# Side-chain replacements in an antibody Fv against a bacterial DUF523 protein

The target is a DUF523 domain-containing protein from bacteria.

Target sequence (residues named without a prefix): MKILVSKCLLGENCRYCGDNCKNERVLALKARYTLVGVCPEQDGGLPTPRQPAERLGEKVIARDGRDVTREYEAGAQAALATALREGAAFAVLKAKSPSCGKGVIYDGSFTGAKVSGNGVTAQLLLDNGIPVYTEDEIENI

Starting Fv (heavy chain H: and light chain L:, each numbered sequentially): VH: QVQLQESGAGLVKPSETLSLTCGVAGGSISDDNWSWIRQPPGKGLEWIGEINSSRVTNYNPSLKSRVTISVDTSKSQFSLKLSSVTAADTAVYYCARAPAGYDLSLGFDYWGQGTLVTVSS VL: DIQMTQSPSILSASVGDRVTITCRASQSVEVFLAWYQQKPGKAPTLVIYDAKKLQSGVPSRFSGTESGTEFTLTISSLQPDDFATYYCQQHLLQPWTFGQGTKLEIK

Computed backbone of the complex, before any changes:
């Protein structure tokens, strides 16, 4: 059984500042599942390193003010295509990310303020019937 | 090579509006983030706010009800208005650039010379 | 707001000394920290960006470190031109905030 996983949780240096969010509990899922890594931000054409971004309404805005919505949408489509091609049963995505967050994301103010909502990729997967968990929800898997 | 210069009245009466303009030479005002920063005499630095490359304004919450920042691309200028001033608003006011791009932020890499604004009756 | 606390507030030193100025953030600012030098009557100038990277034109005796929420600016051999006030500034979360400054004086 295959699942989709944010690459930064697997230890890949694909976060905006060039580091990772390696998570041992996520990696332990290898005992139960085949992990298929994705980085929607890179797959949508964004470089590493890059400006951090937050979701603002239907847009995704980088900290320097640039609108990066198209790149986020392209990356989400790439992630969905991978999930469907691999037959992924569900996804484990990086919490609070403007691409991968589920349930809670930053509100576009770059102040640390949060709102209810999903990242662009998380929302697209949910809309297509693919369940999404974050690394904070591993106990629910 | 980018150069910034503040201009405006150096004396403002209490309860009136402080108004400054920053002229930008040697670069394009439309591509970067532009901030106002102030420094009361003998004290530290306080970020007032910015106008970013997408023309969104962001203000320090401590001041945001009184602050307006705007840009005039045809004149290569951006401006600060601070309403309802008191003696506490006496400071040197700087304009500054933060470059935009995909790389990590460089902070404020170009600053104007600063202009002292005194709030006094 | 992220508070930036500098220490010491005043540092007295002699030419040739190695000096270190510390800046502590009230929460993680990752690498989004800059150092500025300000001489009397002048605007600040950027010395270090992204915690450790030297701005173009800044002498190699300046360096920065980062460990968790603690950042340092070090001058390896103090020169007469280095006597100034130094500010750290975080650029991760708005409002952008500065440390209160460290005045580096001749002993």

Every effect described here comes from comparing predicted interfaces, so structures and outcomes alike are computed rather than measured.

## L:H91Y and L:Q94F

Benchmarked against the starting Fv, the mutant with L:H91Y and L:Q94F ranks higher for predicted binding. Both CDR-L3 positions keep their main-chain hydrogen bonds, L:91 to Arg63 and L:94 to the backbone of Phe110. L:Phe94 also rests against Phe110, although heavy-chain contacts with Cys17, Gln51 and Asp64 are lost. The aromatic pairing is a plausible source of the gain, but neither replacement is tested alone here. Both enter the parent sequence, the best design so far.

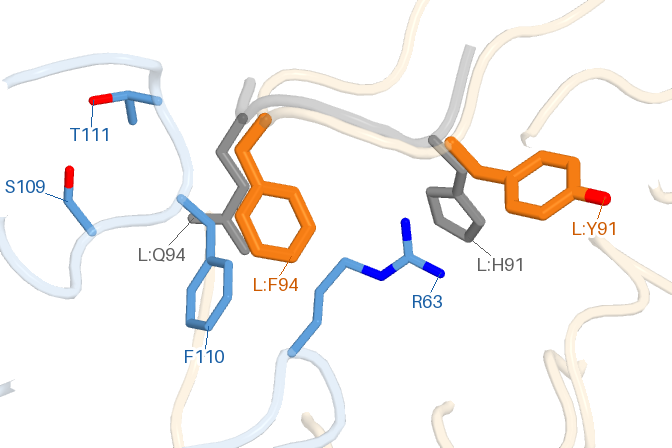
L:Q94F and L:H91Y near Arg63 and Phe110, with old side chains in gray, new ones in orange and target residues in blue. The close-ups each come from a single predicted structure, whose polar contacts are dashed; the text follows the consensus of the predictions, so the two can differ.

## H:N52L and H:G101Q

It seems that H:N52L and H:G101Q, when placed in the parent sequence, are highly unfavorable to predicted binding. In the parent, H:Asn52 of CDR-H2 lies against Asp64, and H:Gly101 of CDR-H3 hydrogen-bonds to the same residue through its backbone. The mutant cannot be placed reliably on the target, so its contacts are unknown. Disturbance around Asp64 is a reasonable guess, and either replacement could be responsible.

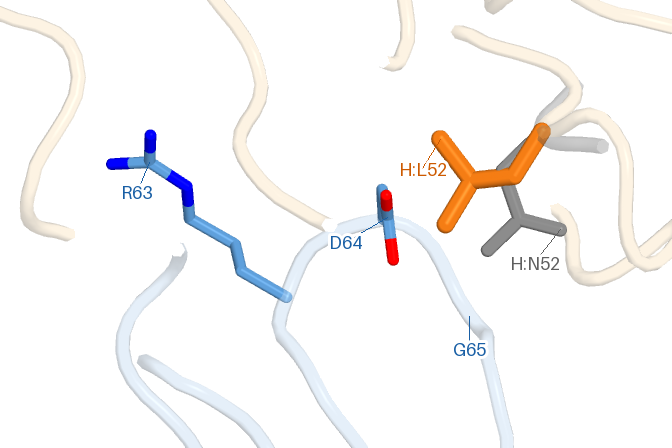
H:N52L near Arg63, Asp64 and Gly65, with the mutant laid onto the pose of the parent.

## H:N52S and L:L93S

For the binder carrying H:N52S and L:L93S, modelled association with the target is strongly disfavored relative to the parent sequence. L:Leu93 of CDR-L3 normally covers Phe110, Thr111 and Gly112, while H:Asn52 meets Asp64. Serine is smaller than either residue and may leave both target loops poorly supported. The mutant's position is too uncertain to confirm this or to divide the loss between the replacements.

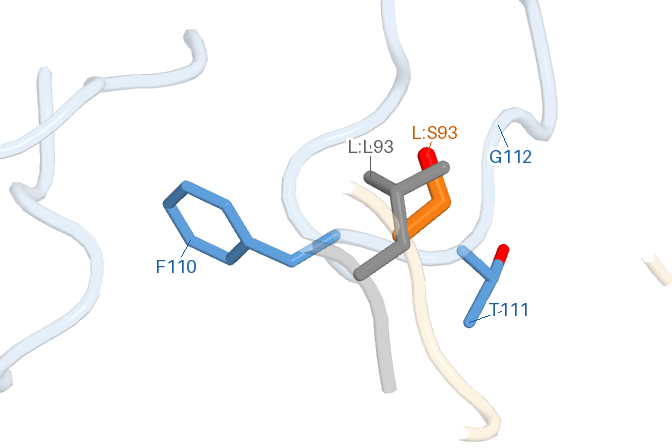
L:L93S beside Phe110, Thr111 and Gly112 of the target.

## L:Y91I

The L:Y91I replacement seems to do little to predicted binding. Isoleucine retains the hydrogen bond to Arg63, which comes from the binder's main chain and is also present with histidine and tyrosine. An aromatic ring therefore appears dispensable here. The parent keeps L:Tyr91.

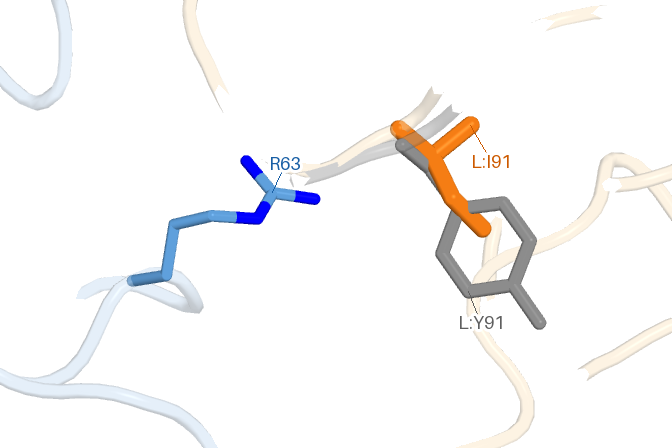
L:Y91I next to Arg63 of the target.

## H:S53I

Compared with the parent sequence, the H:S53I mutant ranks far higher for predicted binding. The serine in CDR-H2 forms a hydrogen bond to the backbone of Asp64. Isoleucine gives this up and lies across Asp64, Gly65 and Arg66. Nearby, H:Asn33 gains packing against Asp64 and H:Asn52 against Gly65, while H:Ser54 loses its packing against Gly65.

Even a charged loop offers backbone and methylene surface, and covering it is probably worth more than a hydrogen bond for which water competes. H:Ile53 joins the parent sequence.

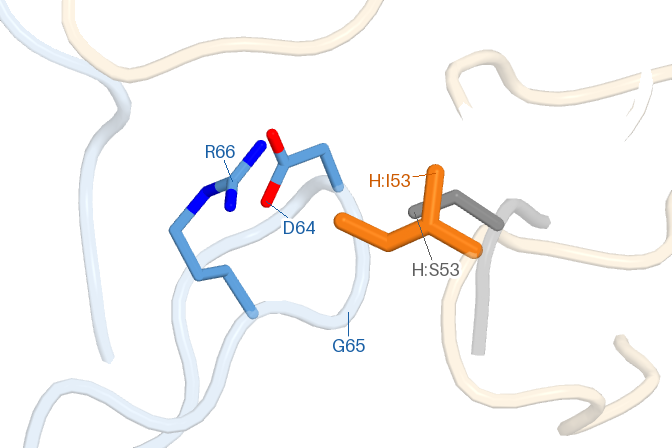
H:S53I alongside Asp64, Gly65 and Arg66.

## H:L104S

Placed in the parent sequence, H:L104S appears inconsequential for predicted binding. This CDR-H3 residue hydrogen-bonds to Gln51 through its backbone, and serine does so as leucine does. The larger nonpolar side chain seems to contribute little, but removing it brings no advantage, and H:Leu104 stays.

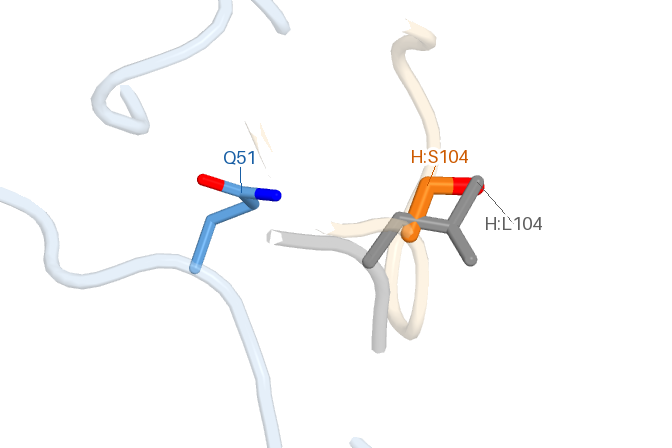
H:L104S near Gln51 of the target.

## H:G101T and L:F94Q

For the binder carrying H:G101T and L:F94Q, computed association is heavily disfavored relative to the parent sequence. H:Thr101 loses the glycine's backbone hydrogen bond to Asp64 and only grazes Gln51, Asp64 and Arg66. H:Asn52 also loses its packing against Asp64. The return to L:Gln94 preserves the main-chain bond to Phe110 but removes the aromatic packing. Two separate parts of the interface suffer, and their shares of the loss cannot be separated.

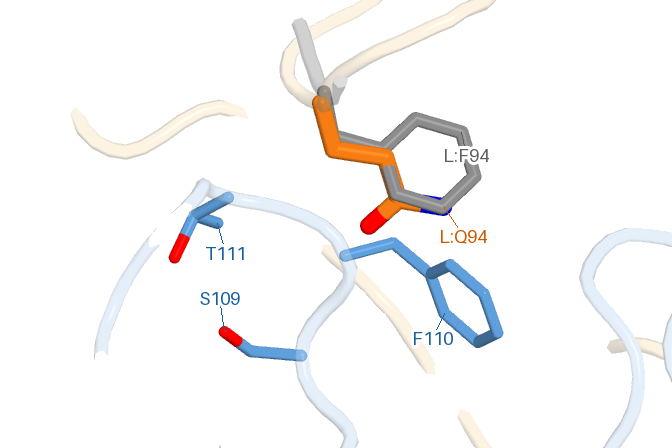
L:F94Q beside Ser109, Phe110 and Thr111.

## H:G101S

The H:G101S replacement is predicted to make little difference. Serine keeps the backbone hydrogen bond to Asp64 and adds one to Arg66, while H:Asn52 no longer rests on Asp64. Glycine is thus not strictly required. The contrast with threonine suggests room for a small side chain but not for branching close to the backbone. The parent retains H:Gly101.

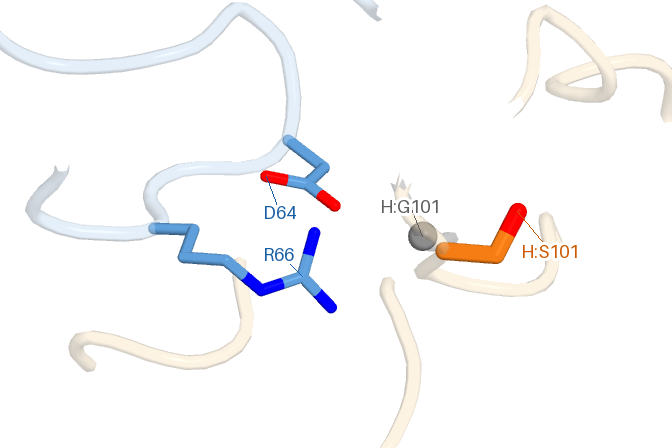
H:G101S with Asp64 and Arg66 of the target.

## H:N52T and H:I53Q

Set against the parent sequence, the mutant with H:N52T and H:I53Q ranks far lower for predicted binding. H:Thr52 still meets Asp64 and Gly65, as the asparagine does. H:Gln53, however, makes only glancing contact with Asp64 and Arg66, where isoleucine fits closely along the loop. The contacts point to the flexible, polar glutamine as a poor substitute, though a cost from the threonine is not excluded.

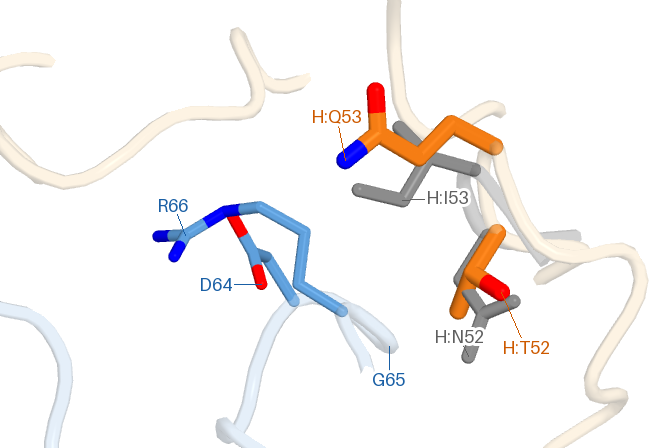
H:I53Q and H:N52T facing Asp64, Gly65 and Arg66.

## H:L104F

It seems that H:L104F is neutral for predicted binding in the parent sequence. Phenylalanine merely brushes Gln51, without the earlier backbone hydrogen bond, and H:Asn52 loses its packing against Gly65. The contacts do not explain why these losses carry no clear cost. With serine and phenylalanine both tolerated, the position looks permissive, and leucine remains.

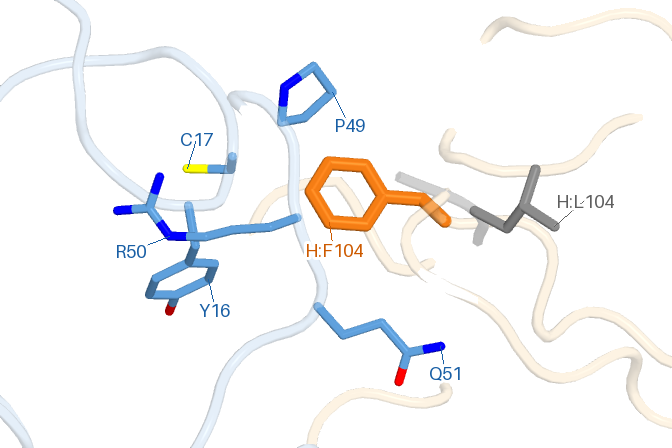
H:L104F among Tyr16, Cys17, Pro49, Arg50 and Gln51.

## H:A100S

For the binder carrying H:A100S, predicted association is on par with that of the parent sequence. Serine preserves the contact of this CDR-H3 alanine with Asp64 and adds hydrogen bonds to Asp64 and Arg66. Polar groups must shed water before they pair, which may cancel the benefit of the new bonds. The replacement is not carried forward.

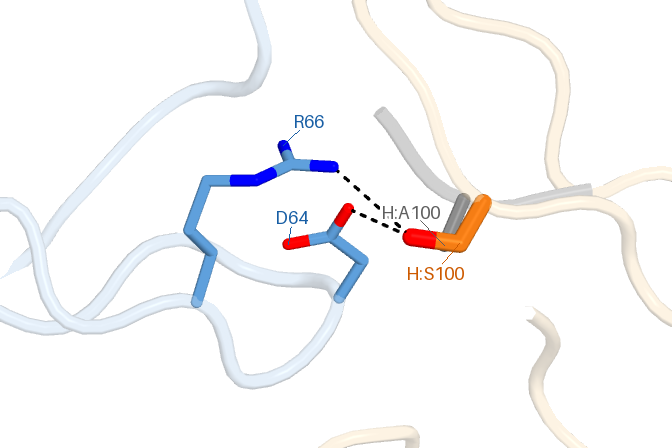
H:A100S next to Asp64 and Arg66.

## L:F32W and L:Y91Q

Together, L:F32W and L:Y91Q seem to hurt predicted binding. Tryptophan in CDR-L1 touches the same residues as phenylalanine, namely Tyr16, Pro52 and Arg63, and L:Gln91 keeps the backbone bond to Arg63. Elsewhere, H:Asn52 loses its packing against Gly65. These small differences give no clear explanation. The larger ring may fit less well, or glutamine may support CDR-L3 less well than tyrosine or isoleucine.

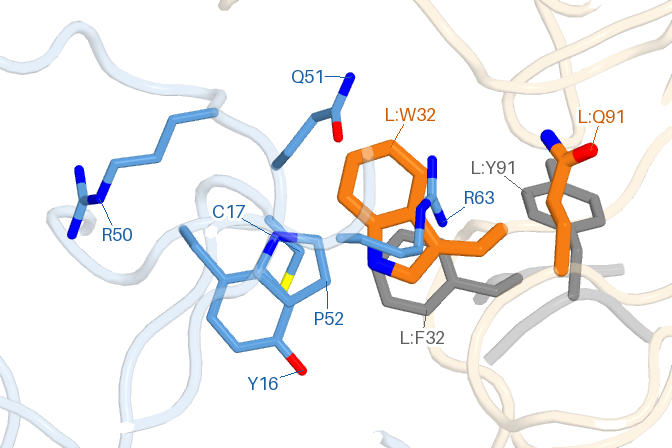
L:F32W and L:Y91Q near Tyr16, Pro52 and Arg63.

## L:E30D and L:L92N

Benchmarked against the parent sequence, the mutant with L:E30D and L:L92N ranks about equally for predicted binding. L:Glu30 of CDR-L1 forms a salt bridge with Arg15, and both hydrogen-bonds to Tyr16 and lies against it. The shorter aspartate keeps only the hydrogen bond, and H:Asn33 loses its packing against Asp64. Position L:92 of CDR-L3 stays at the fringe of Arg63 and Phe110 with either residue. The salt bridge appears to be worth little, unless the asparagine compensates for it. Neither replacement is kept.

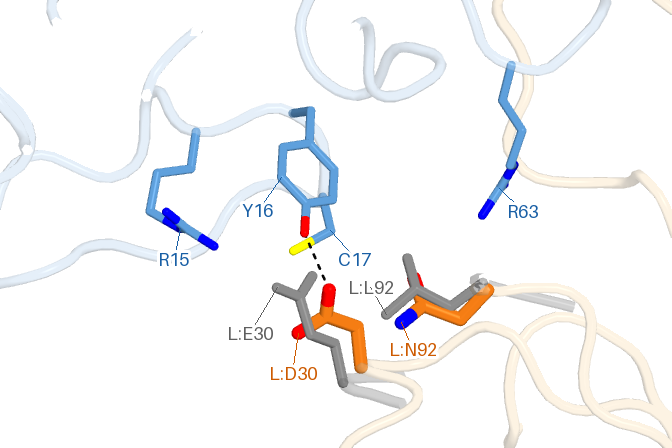
L:E30D and L:L92N with Arg15, Tyr16, Cys17 and Arg63.

## H:N33R

Introduced into the parent sequence, H:N33R appears unfavorable to predicted binding. The CDR-H1 asparagine sits against Asp64 and hydrogen-bonds to its backbone. Arginine maintains the packing, but loses the bond and brings a positive charge close to Arg63. A new contact between H:Ser54 and Gly65 does not make up the difference. Although Asp64 might seem to invite a cation, repulsion from its neighbor and the missing bond probably outweigh any attraction.

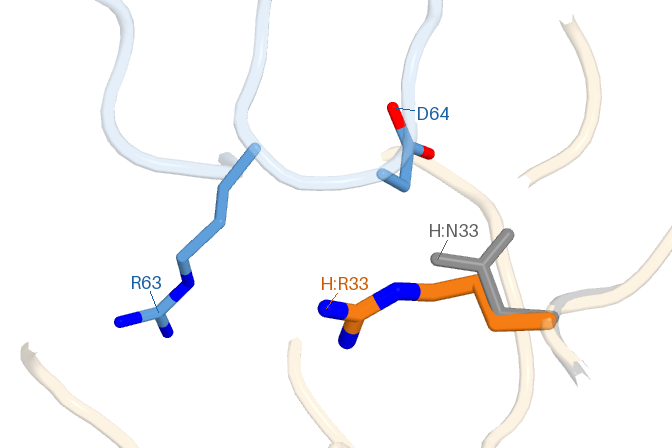
H:N33R beside Arg63 and Asp64.

## H:G101Q and L:E30Q

For the binder carrying H:G101Q and L:E30Q, modelled association is strongly disfavored relative to the parent sequence. H:Gln101 lacks the backbone bond to Asp64 and only skims Gln51, Asp64 and Arg66. L:Gln30 holds on to Tyr16 but, being neutral, forms no salt bridge with Arg15. Packing is also lost between H:Asn52 and Gly65, H:Ile53 and Asp64, and L:Leu93 and Gly112.

Since the mutant containing L:E30D loses the same salt bridge without evident cost, bulk at H:101 is the likelier cause, although it is not isolated here.

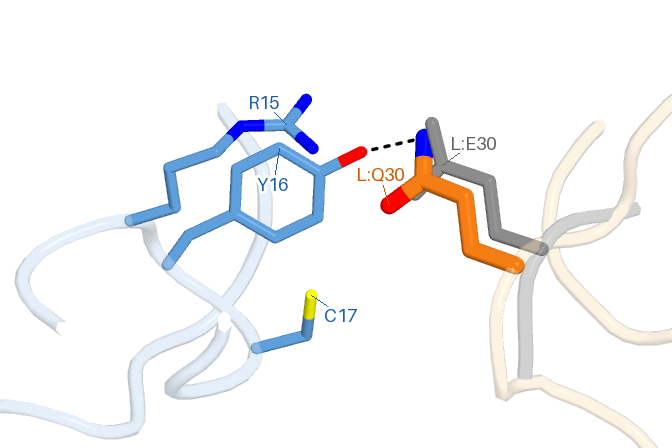
L:E30Q near Arg15, Tyr16 and Cys17.

## L:V31I

The L:V31I replacement seems to leave predicted binding much as it is. Valine in CDR-L1 scarcely reaches Cys17, and the extra carbon of isoleucine closes the gap. The added surface is presumably too small to matter, and the parent keeps L:Val31.

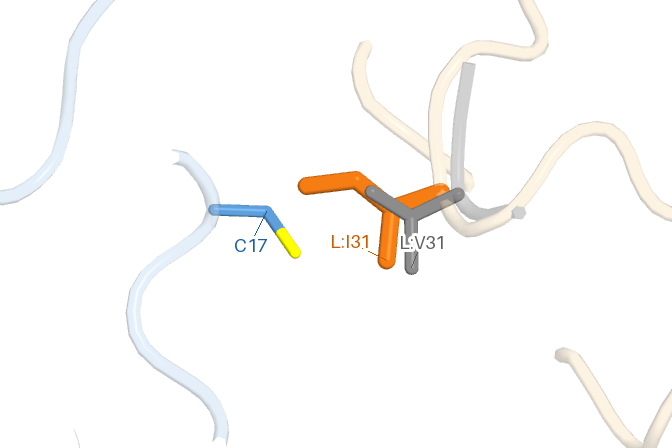
L:V31I next to Cys17 of the target.

## H:D103W

Compared with the parent sequence, the H:D103W mutant ranks about the same for predicted binding. The CDR-H3 aspartate makes marginal contact with Pro49, whereas tryptophan settles against it. Aromatic rings often pair well with proline, but here much of the indole may remain exposed. H:Asp103 is retained.

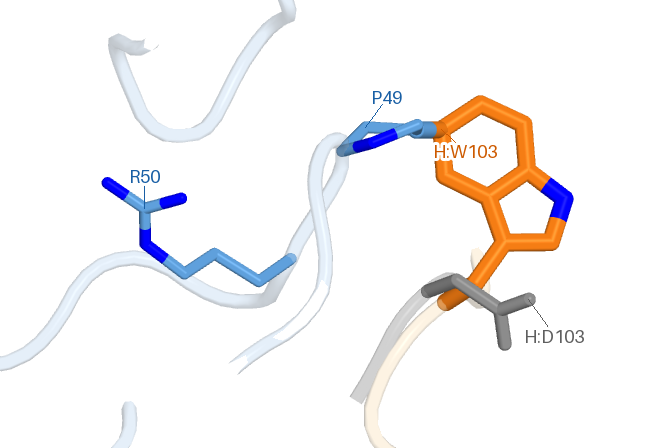
H:D103W beside Pro49 and Arg50.

## The Fv with H:S53I, L:H91Y and L:Q94F

The best design of the series carries H:S53I, L:H91Y and L:Q94F. It ranks far above the starting Fv for predicted binding, and its interface is modelled with moderate confidence.

Its sequence: VH: QVQLQESGAGLVKPSETLSLTCGVAGGSISDDNWSWIRQPPGKGLEWIGEINISRVTNYNPSLKSRVTISVDTSKSQFSLKLSSVTAADTAVYYCARAPAGYDLSLGFDYWGQGTLVTVSS VL: DIQMTQSPSILSASVGDRVTITCRASQSVEVFLAWYQQKPGKAPTLVIYDAKKLQSGVPSRFSGTESGTEFTLTISSLQPDDFATYYCQQYLLFPWTFGQGTKLEIK

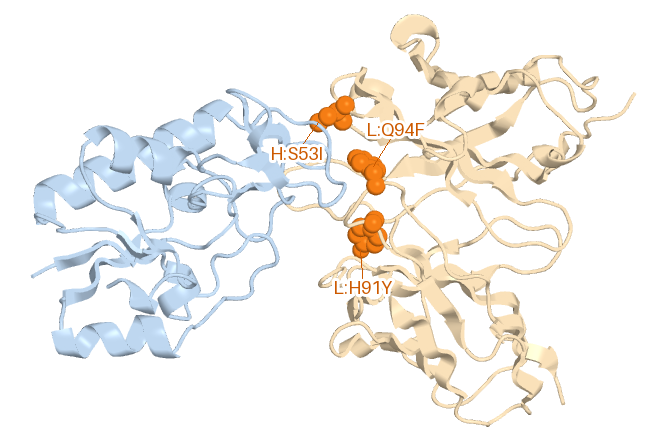
The whole complex, with the target in pale blue, the binder in pale orange and the side chains of H:S53I, L:H91Y and L:Q94F as orange spheres.

## What the target wants from a binder

The predictions favor, above all, a close fit around the target loop from Arg63 to Arg66. The clearest preference is for nonpolar isoleucine at H:53, lying across Asp64, Gly65 and Arg66. Beside it, they favor neutral, hydrogen-bonding asparagine at H:33 and small residues in CDR-H3: alanine or serine at H:100, and glycine or serine at H:101. Asparagine is the safest choice at H:52, since every mutant that replaces it ranks far lower, though always with a second replacement.

On the light chain, the favored design covers Phe110 to Gly112 with aliphatic L:Leu93 and aromatic L:Phe94, and sets L:Phe32 against Tyr16, Pro52 and Arg63. The evidence for all three comes from paired replacements. Position L:91 bonds through its backbone and accepts tyrosine or isoleucine. H:Tyr102 lies on Leu46, Pro47 and Arg66 and hydrogen-bonds to Gln51 and the helical Glu71, while H:Leu106 and L:Trp96 also contact Arg63. These last three binder positions are never varied, so their preferences are unknown.

The predictions argue against arginine at H:33 and, less directly, against branched or long side chains at H:101 and polar ones at H:53, L:93 and L:94. They show little return from extra hydrogen bonds at H:100, extra packing at L:31 or H:103, or a change of size at H:104. An added contact is not enough by itself: the favored designs cover the target loops around Asp64 and Phe110 while leaving the binder's main-chain hydrogen bonds to those residues intact.